# Designing a minibinder for ribonuclease P protein

The target is the ribonuclease P protein component from Alphaproteobacteria.

Target sequence: MIHLQHRADFLRAAKAPYAARTGVVVQARPREDDSSDIRVGFTATKKVGNAVVRNRVKRRLREAARSLLPDLGRPGHDYVFIARAGTFDRPWQALLDDVKAALIRLGANKPARAEP

Starting binder: NSEKEDKKYFRKLKRMVKRILRKDENAAGFEIAEAVKEFLDKYYPERYAKRYRKKGDVNKYEVKFEIIEVLVEQVEEDPEYAEEFKVVIKEILQ

Structure prediction before any mutation:
């Protein structure tokens, strides 16, 4: 997997469509470059936990993404996987299902319309 | 109900940012990021994250706050992106 290299990429992904599940929030940003590469970023805020907790939740999301992006990732997109508090203790199959469902929703080309 | 409460805080955050920009449309992005961080720390402490562990449902206002939290932390780690944060936060709070 090719990882995001710059903080600006994370900021730009925040404006992109997203899908949220109990164990993850996934953002999918189409790039306007010539590359078909799928690029990935993983993040967990300090409100998720300490450094040990944040490293574990990011590792779990990275393994889930490695398993699912080859089949469900869209070429030329940046994906950001945001850990939630639930990511740490979520049963592995449930976390995989969360990531899968989020990626499927984002692949349906549905806009993340703002509904209050 | 936690969704109704979260909606009220989301509206408060939106009004706060709107008020800052109404006073000075050229307000610096780092000032906005600091105000947003203070708001989040005051109204969305760590217990908010623990609440999500116990629920199966996903509240859209909770998710928006989680996204905003990520952005604030990016600016804290690299202030040169504060002006891009200003653009992004305005779109999120729309």
């Amino acid at each position: 997997m090719i990882h995001l290299q710059h903080r600006a990429d994370f900021l730009r992904a925040a404006k992109a469509p997203y899908a949220a599940r109990t164990g993850v929030v996934v953002q999918a940003r189409p790039r306007e470059d010539d590359s078909s590469d799928i690029r990935v970023g993983f993040t967990a805020t300090k409100k998720v936990g300490n450094a040990v907790v944040r490293n574990r939740v990011k590792r779990r999301l990275r393994e889930a993404a490695r398993s699912l992006l080859p089949d469900l990732g869209r070429p030329g997109h940046d994906y950001v996987f945001i850990a939630r508090a639930g990511t740490f203790d979520r049963p592995w199959q449930a976390l995989l299902d969360d990531v899968k469902a989020a990626l499927i929703r984002l692949g349906a080309n549905k806009p993340a319309r703002a509904e209050p | 109900n936690s969704e109704k409460e979260d909606k009220k805080y989301f509206r408060k955050l939106k009004r706060m940012v709107k008020r800052i920009l109404r006073k000075d449309e050229n307000a610096a992005g780092f000032e906005i990021a600091e105000a947003v961080k203070e708001f989040l720390d005051k109204y969305y402490p760590e217990r908010y994250a623990k609440r999500y562990r116990k629920k199966g449902d996903v509240n859209k206002y909770e998710v928006k706050f989680e996204i905003i939290e990520v952005l604030v932390e990016q600016v804290e780690e690299d202030p040169e992106y504060a002006e891009e944060f200003k653009v992004v936060i305005k779109e999120i709070l729309q």

Every structure and outcome here is a computed prediction, with no binding measured by experiment.

## Helix 3 and its surroundings

Q: The starting binder is the first reference. Its Tyr48 has no steady contact, Gly56 hydrogen-bonds through its backbone to target Thr22, and Val88 rests on target Lys15. What do Y48F, G56V and V88T do?

A: The modelled interaction stays about the same, and the reference stands. Phe48 is still free, while Val56 and Thr88 keep the old contacts, which apparently do not require the original side chains.

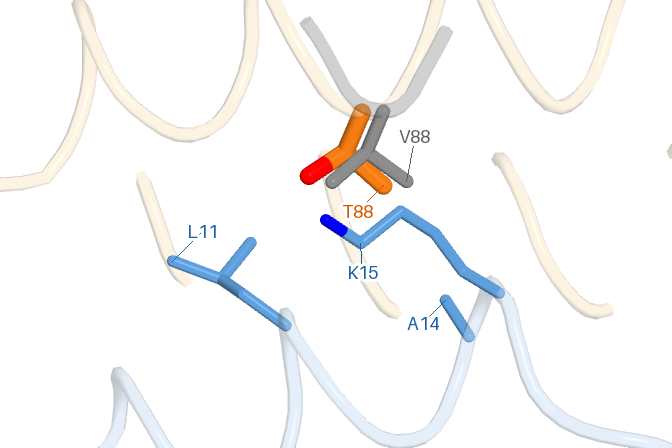
V88T near target Leu11, Ala14 and Lys15, with the old side chain gray, the new one orange and the target blue. Here and below, any dashes link polar atoms that lie close in one sampled model; the text counts only contacts that most of the models share.

Q: Binder Val63 packs against target Tyr18, Ala20 and Val25. How does V63T fare?

A: The modelled interaction gets weaker. Thr63 touches the same residues, but probably pays for placing a hydroxyl on a nonpolar patch.

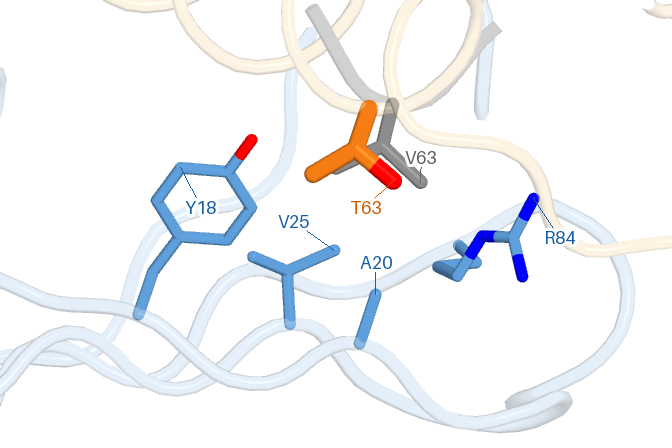
V63T with target Tyr18, Ala20, Val25 and Arg84.

Q: Binder Tyr44 makes a backbone hydrogen bond to target Lys47, while Lys55 grazes target Thr22 and Glu62 grazes target Arg84. What follows from Y44W, K55S and E62D?

A: Together they weaken the modelled interaction. Ser55 still grazes Thr22 and Asp62 gains a salt bridge to Arg84, but Trp44 and binder Leu40 lose their backbone bonds to Lys47. That loss may outweigh the gain.

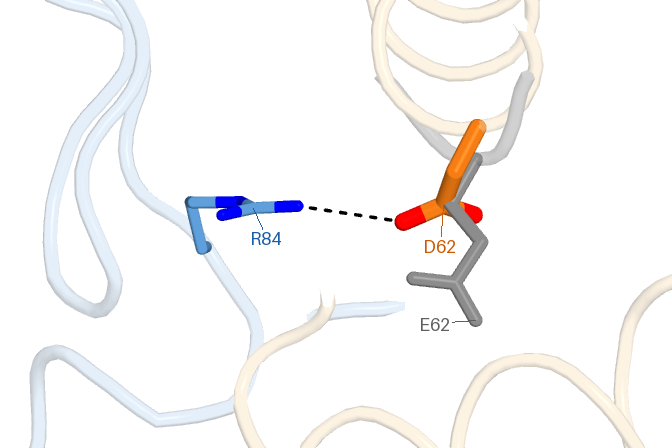
E62D beside target Arg84.

Q: Binder Asp41 forms a salt bridge with target Lys47, and Val88 lies against target Lys15. What about D41E with V88M?

A: The modelled interaction is weaker. Met88 stays on Lys15, but Glu41 has no steady partner and binder Leu40 loses its bond to Lys47. The longer acid may fit poorly here, though neither change is tested alone.

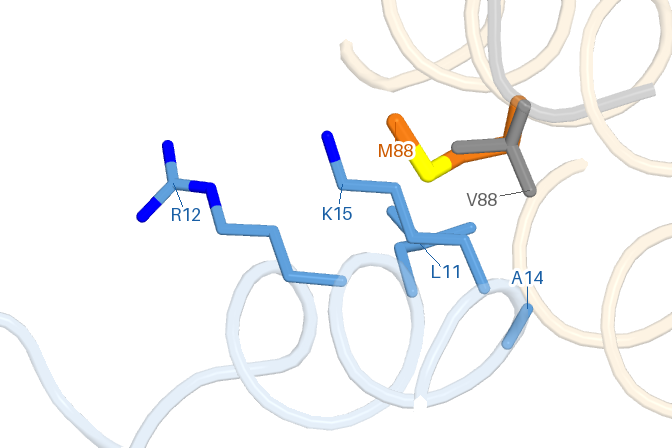
V88M among target Leu11, Arg12, Ala14 and Lys15.

Q: Binder Glu66 pairs with target Arg84 in a salt bridge. What does E66R do?

A: The modelled interaction gets much weaker, and no reliable bound arrangement is predicted. Reversing the charge likely turns attraction into repulsion.

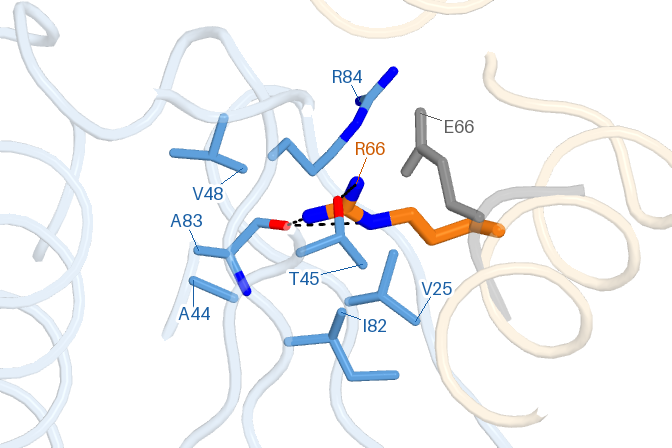
E66R with target Arg84 and neighbours including Val25, Thr45 and Ile82.

## Around target Tyr18 and Arg7

Q: Binder Tyr48 has no steady partner, Ile67 packs on target Ala14, Tyr18 and Val25, and Tyr81 covers target Arg7, Ala8 and Leu11. How do Y48F, I67R and Y81L fare?

A: The modelled interaction gets stronger, and this design becomes the reference. Arg67 lies against Tyr18 and hydrogen-bonds to both it and the Ala14 backbone. Leu81 keeps the old contacts and Phe48 makes none, while binder Glu77 loses its salt bridge to Arg7. Arginine's long stem and polar tip plausibly suit this spot, but the credit cannot be divided.

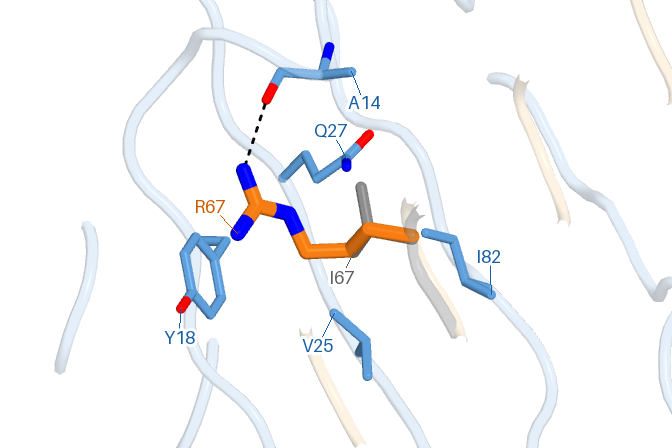
I67R with target Ala14, Tyr18, Val25, Gln27 and Ile82.

Q: In this reference, binder Val63 still sits on target Tyr18, Ala20 and Val25. What does V63T do now?

A: It makes the modelled interaction much weaker. Thr63 gains a hydrogen bond to Tyr18 and keeps Ala20, but leaves Val25. Both threonine designs suggest that this patch prefers a nonpolar side chain.

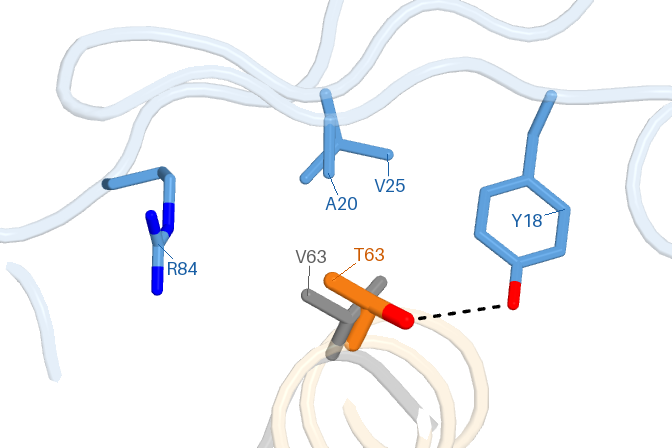
V63T beside target Tyr18, Ala20, Val25 and Arg84.

Q: Binder Arg53 touches target Ala85, and Arg67 bonds to target Ala14 and Tyr18. Binder Gln74 hydrogen-bonds to target Arg7 and packs on Phe10 and Leu11. What comes of R53L, R67V and Q74W?

A: The modelled interaction weakens sharply. Leu53 loses contact, Val67 touches only Ala14, and Trp74 packs on Arg7 and Phe10 but misses Leu11. Binder Asp41 also loses its bridge to target Lys47. The missing hydrogen bonds and tryptophan's bulk could both contribute.

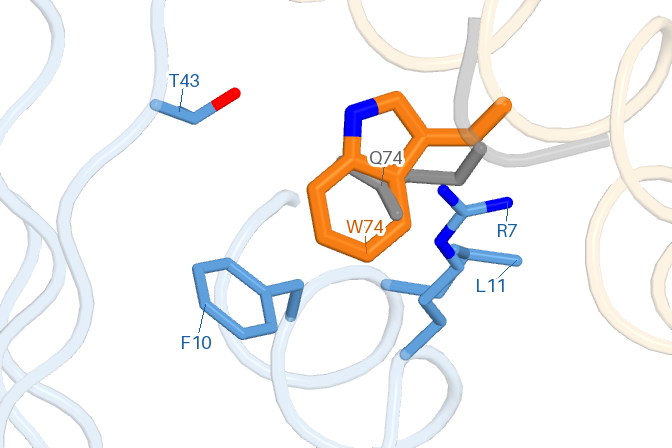
Q74W with target Arg7, Phe10, Leu11 and Thr43.

## The acidic rim and position 74

Q: Binder Glu69 packs on target Thr45 and bridges to Lys47, while Glu84 packs on target Leu11 and bridges to Arg12. What happens with E69R and E84R?

A: A much weaker modelled interaction results. The packing survives, but both salt bridges vanish and binder Arg84 sits close to target Arg12. Repulsion between like charges is a likely cause.

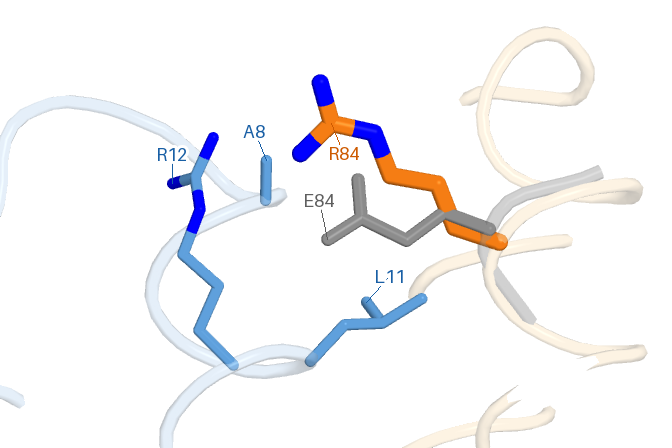
E84R near target Ala8, Leu11 and Arg12.

Q: Binder Gln74 hydrogen-bonds to target Arg7 and lies against Phe10 and Leu11. How does Q74I fare alone?

A: It strengthens the modelled interaction and is carried into the reference. Ile74 packs on Arg7, Phe10 and Leu11, and binder Glu77 regains its bridge to Arg7, though binder Leu81 slips off Leu11. A moderately sized nonpolar group seems worth more here than the hydrogen bond.

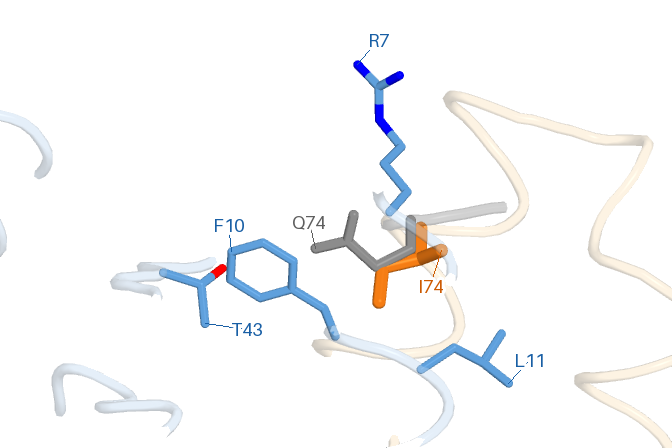
Q74I among target Arg7, Phe10, Leu11 and Thr43.

Q: Binder Glu73 packs on target Thr45 and Lys46 and hydrogen-bonds to the Lys46 backbone, while Glu91 rests on target Lys15. What do E73D and E91V do?

A: The modelled interaction gets far weaker. Asp73 only brushes Lys46 and Val91 loses contact. The binder shifts, breaking hydrogen bonds to target Thr22 and Tyr18. Both replacements may be too short to hold it in place.

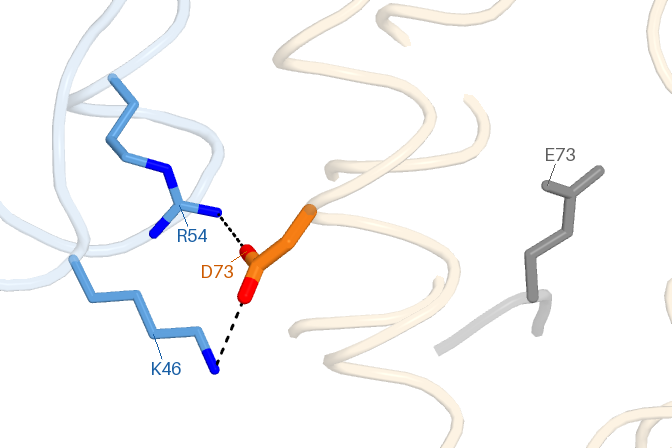
E73D with target Lys46 and Arg54, the old binder laid onto the new pose.

Q: Binder Glu73 again starts out against target Thr45 and bonded to the Lys46 backbone. What about E73V alone?

A: The modelled interaction weakens. Valine packs on Lys46 but cannot make the hydrogen bond, and binder Val70 leaves target Ile82. Although binder Glu76 gains a bridge to Lys46, position 73 seems to need glutamate's reach and polar tip.

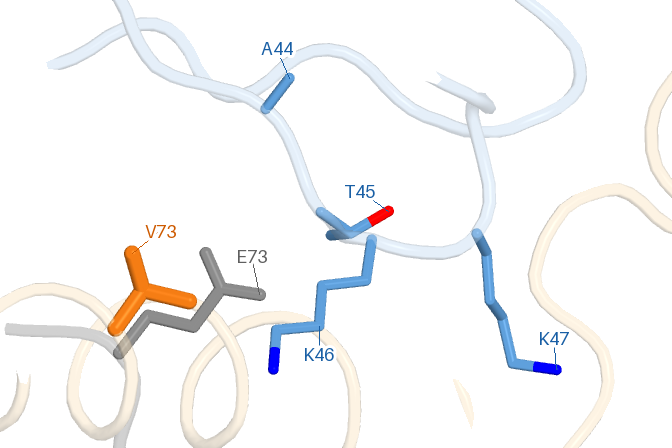
E73V beside target Ala44, Thr45, Lys46 and Lys47.

Q: Binder Tyr44 bonds through its backbone to target Lys47, Arg53 touches target Ala85 and Gly86, and Arg67 bonds to target Ala14 and Tyr18. How do Y44F, R53A and R67P fare?

A: The modelled interaction is much weaker, with no dependable placement of the binder. Proline is the chief suspect, since it cannot make arginine's hydrogen bonds and may distort helix 3, but the other changes could contribute.

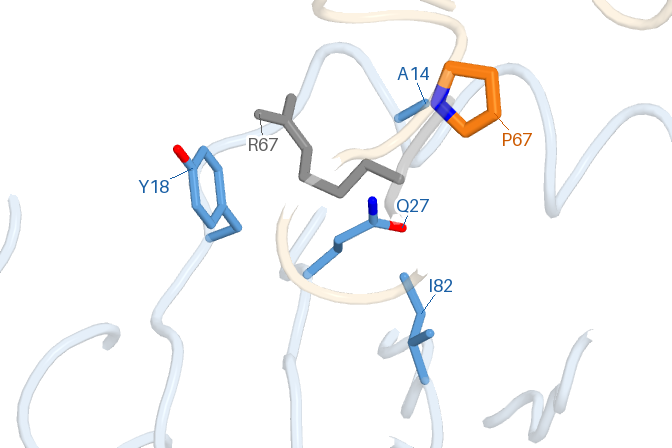
R67P laid onto the earlier design's pose, with target Ala14, Tyr18, Gln27 and Ile82.

Q: Binder Leu40 grazes target Lys47, while Glu84 packs on target Leu11 and Arg12 and bridges to the latter. What follows from L40F and E84D?

A: The pair leaves the modelled interaction weaker. Phe40 has no steady contact, and Asp84 keeps only Leu11. Aspartate retains the charge but probably falls short of Arg12.

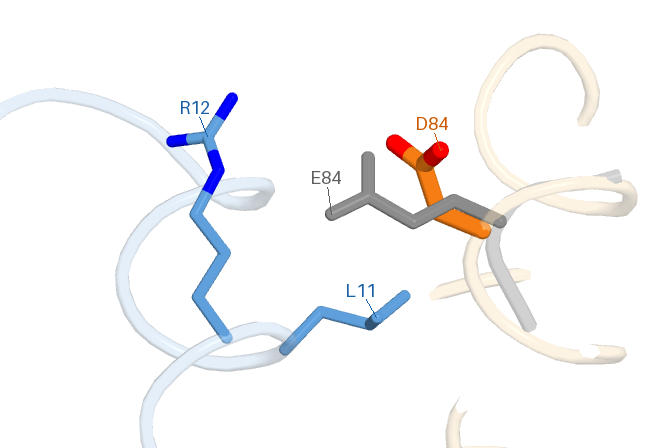
E84D near target Leu11 and Arg12.

Q: Binder Pro45 lightly touches target Lys47, and Ile74 packs against target Arg7, Phe10 and Leu11. What do P45E and I74D do?

A: The modelled interaction gets much weaker. Glu45 finds no steady partner, and Asp74 trades the packing for a salt bridge to Arg7. A charge beside Phe10 and Leu11 is probably costly, though its effect is not isolated.

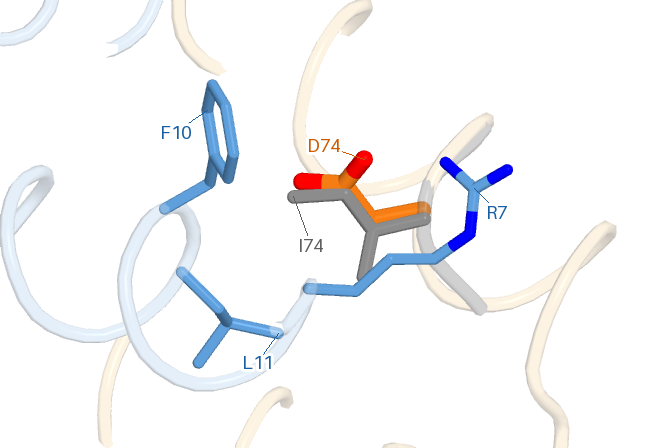
I74D with target Arg7, Phe10 and Leu11.

## Around target Leu11 and Arg21

Q: Binder Pro45 grazes target Lys47, and Leu71 rests on target Leu11 and Ala14. What comes of P45S with L71I?

A: The modelled interaction gets stronger, making this design the reference. Ser45 has no steady contact, Ile71 keeps only Leu11, and binder Leu81 returns to Leu11. The fit there may improve, but the contacts do not clearly explain the gain.

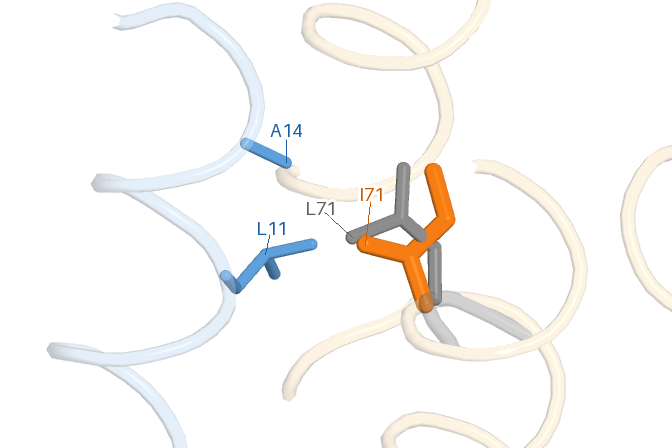
L71I beside target Leu11 and Ala14.

Q: Binder Glu69 packs on target Thr45 and bridges to Lys47, while Val88 touches target Leu11 and Lys15. How do E69D and V88T fare?

A: The modelled interaction weakens greatly, and the binder cannot be placed with confidence. V88T appeared earlier in a design with little net effect, so suspicion falls on Asp69, which may be too short for Lys47.

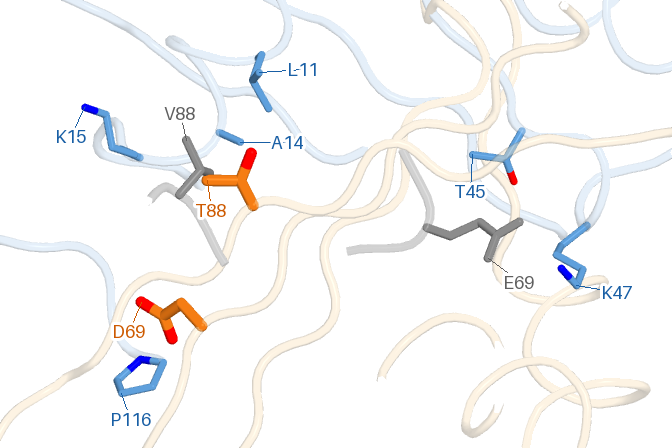
V88T and E69D laid onto the earlier design's pose, with target residues including Leu11, Lys15, Thr45 and Lys47.

Q: Binder Asp57 has no steady contact, and Val58 packs on target Ala20 and Arg21. What do D57P and V58N do?

A: They weaken the modelled interaction, so the reference stands. Pro57 brushes target Thr22, Asn58 gives up the packing to hydrogen-bond with target Arg84, and binder Asp41 loses its bridge to target Lys47. Lost packing or a stiffer loop could be responsible.

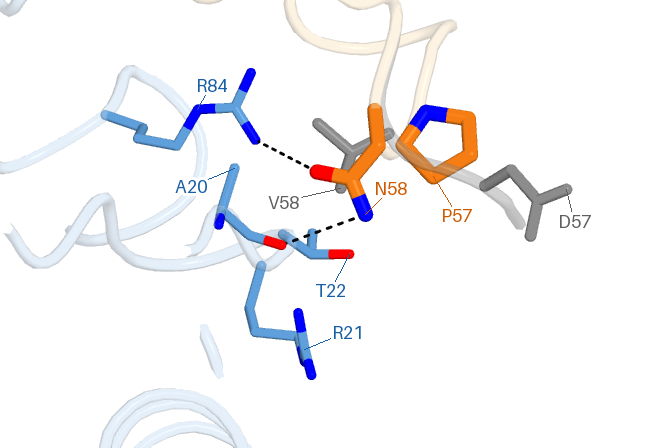
V58N and D57P with target Ala20, Arg21, Thr22 and Arg84.

## The whole interface

The best design carries P45S, Y48F, I67R, L71I, Q74I and Y81L. Its interface is confidently predicted, and its modelled interaction is much stronger than the starting binder's.

Final binder: NSEKEDKKYFRKLKRMVKRILRKDENAAGFEIAEAVKEFLDKYYSERFAKRYRKKGDVNKYEVKFERIEVIVEIVEEDPELAEEFKVVIKEILQ

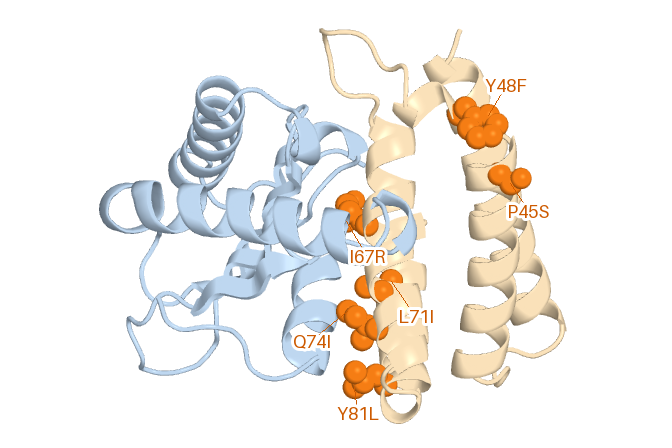
The final complex, with the target pale blue, the binder pale orange and the changed side chains as orange spheres.

The predictions favor a nonpolar core along binder helix 3: Val63 on target Tyr18, Ala20 and Val25, Val70 on target Thr43, Thr45 and Ile82, and Ile74 on target Arg7, Phe10 and Leu11. Binder Ile71 and Leu81 add packing on Leu11, and Arg67 supplies hydrogen bonds to Tyr18 and the Ala14 backbone, though these three arrived only alongside other changes.

Around that core, the predictions favor acids that reach the target's basic residues: Asp41 and Glu69 for Lys47, Glu66 for Arg84, Glu73 for the Lys46 backbone, Glu77 for Arg7 and Glu84 for Arg12. They argue against reversing the charge at binder positions 66, 69 and 84, shortening the glutamates at 69, 73 and 84, putting threonine at 63 or an acid at 74, and placing proline within helix 3.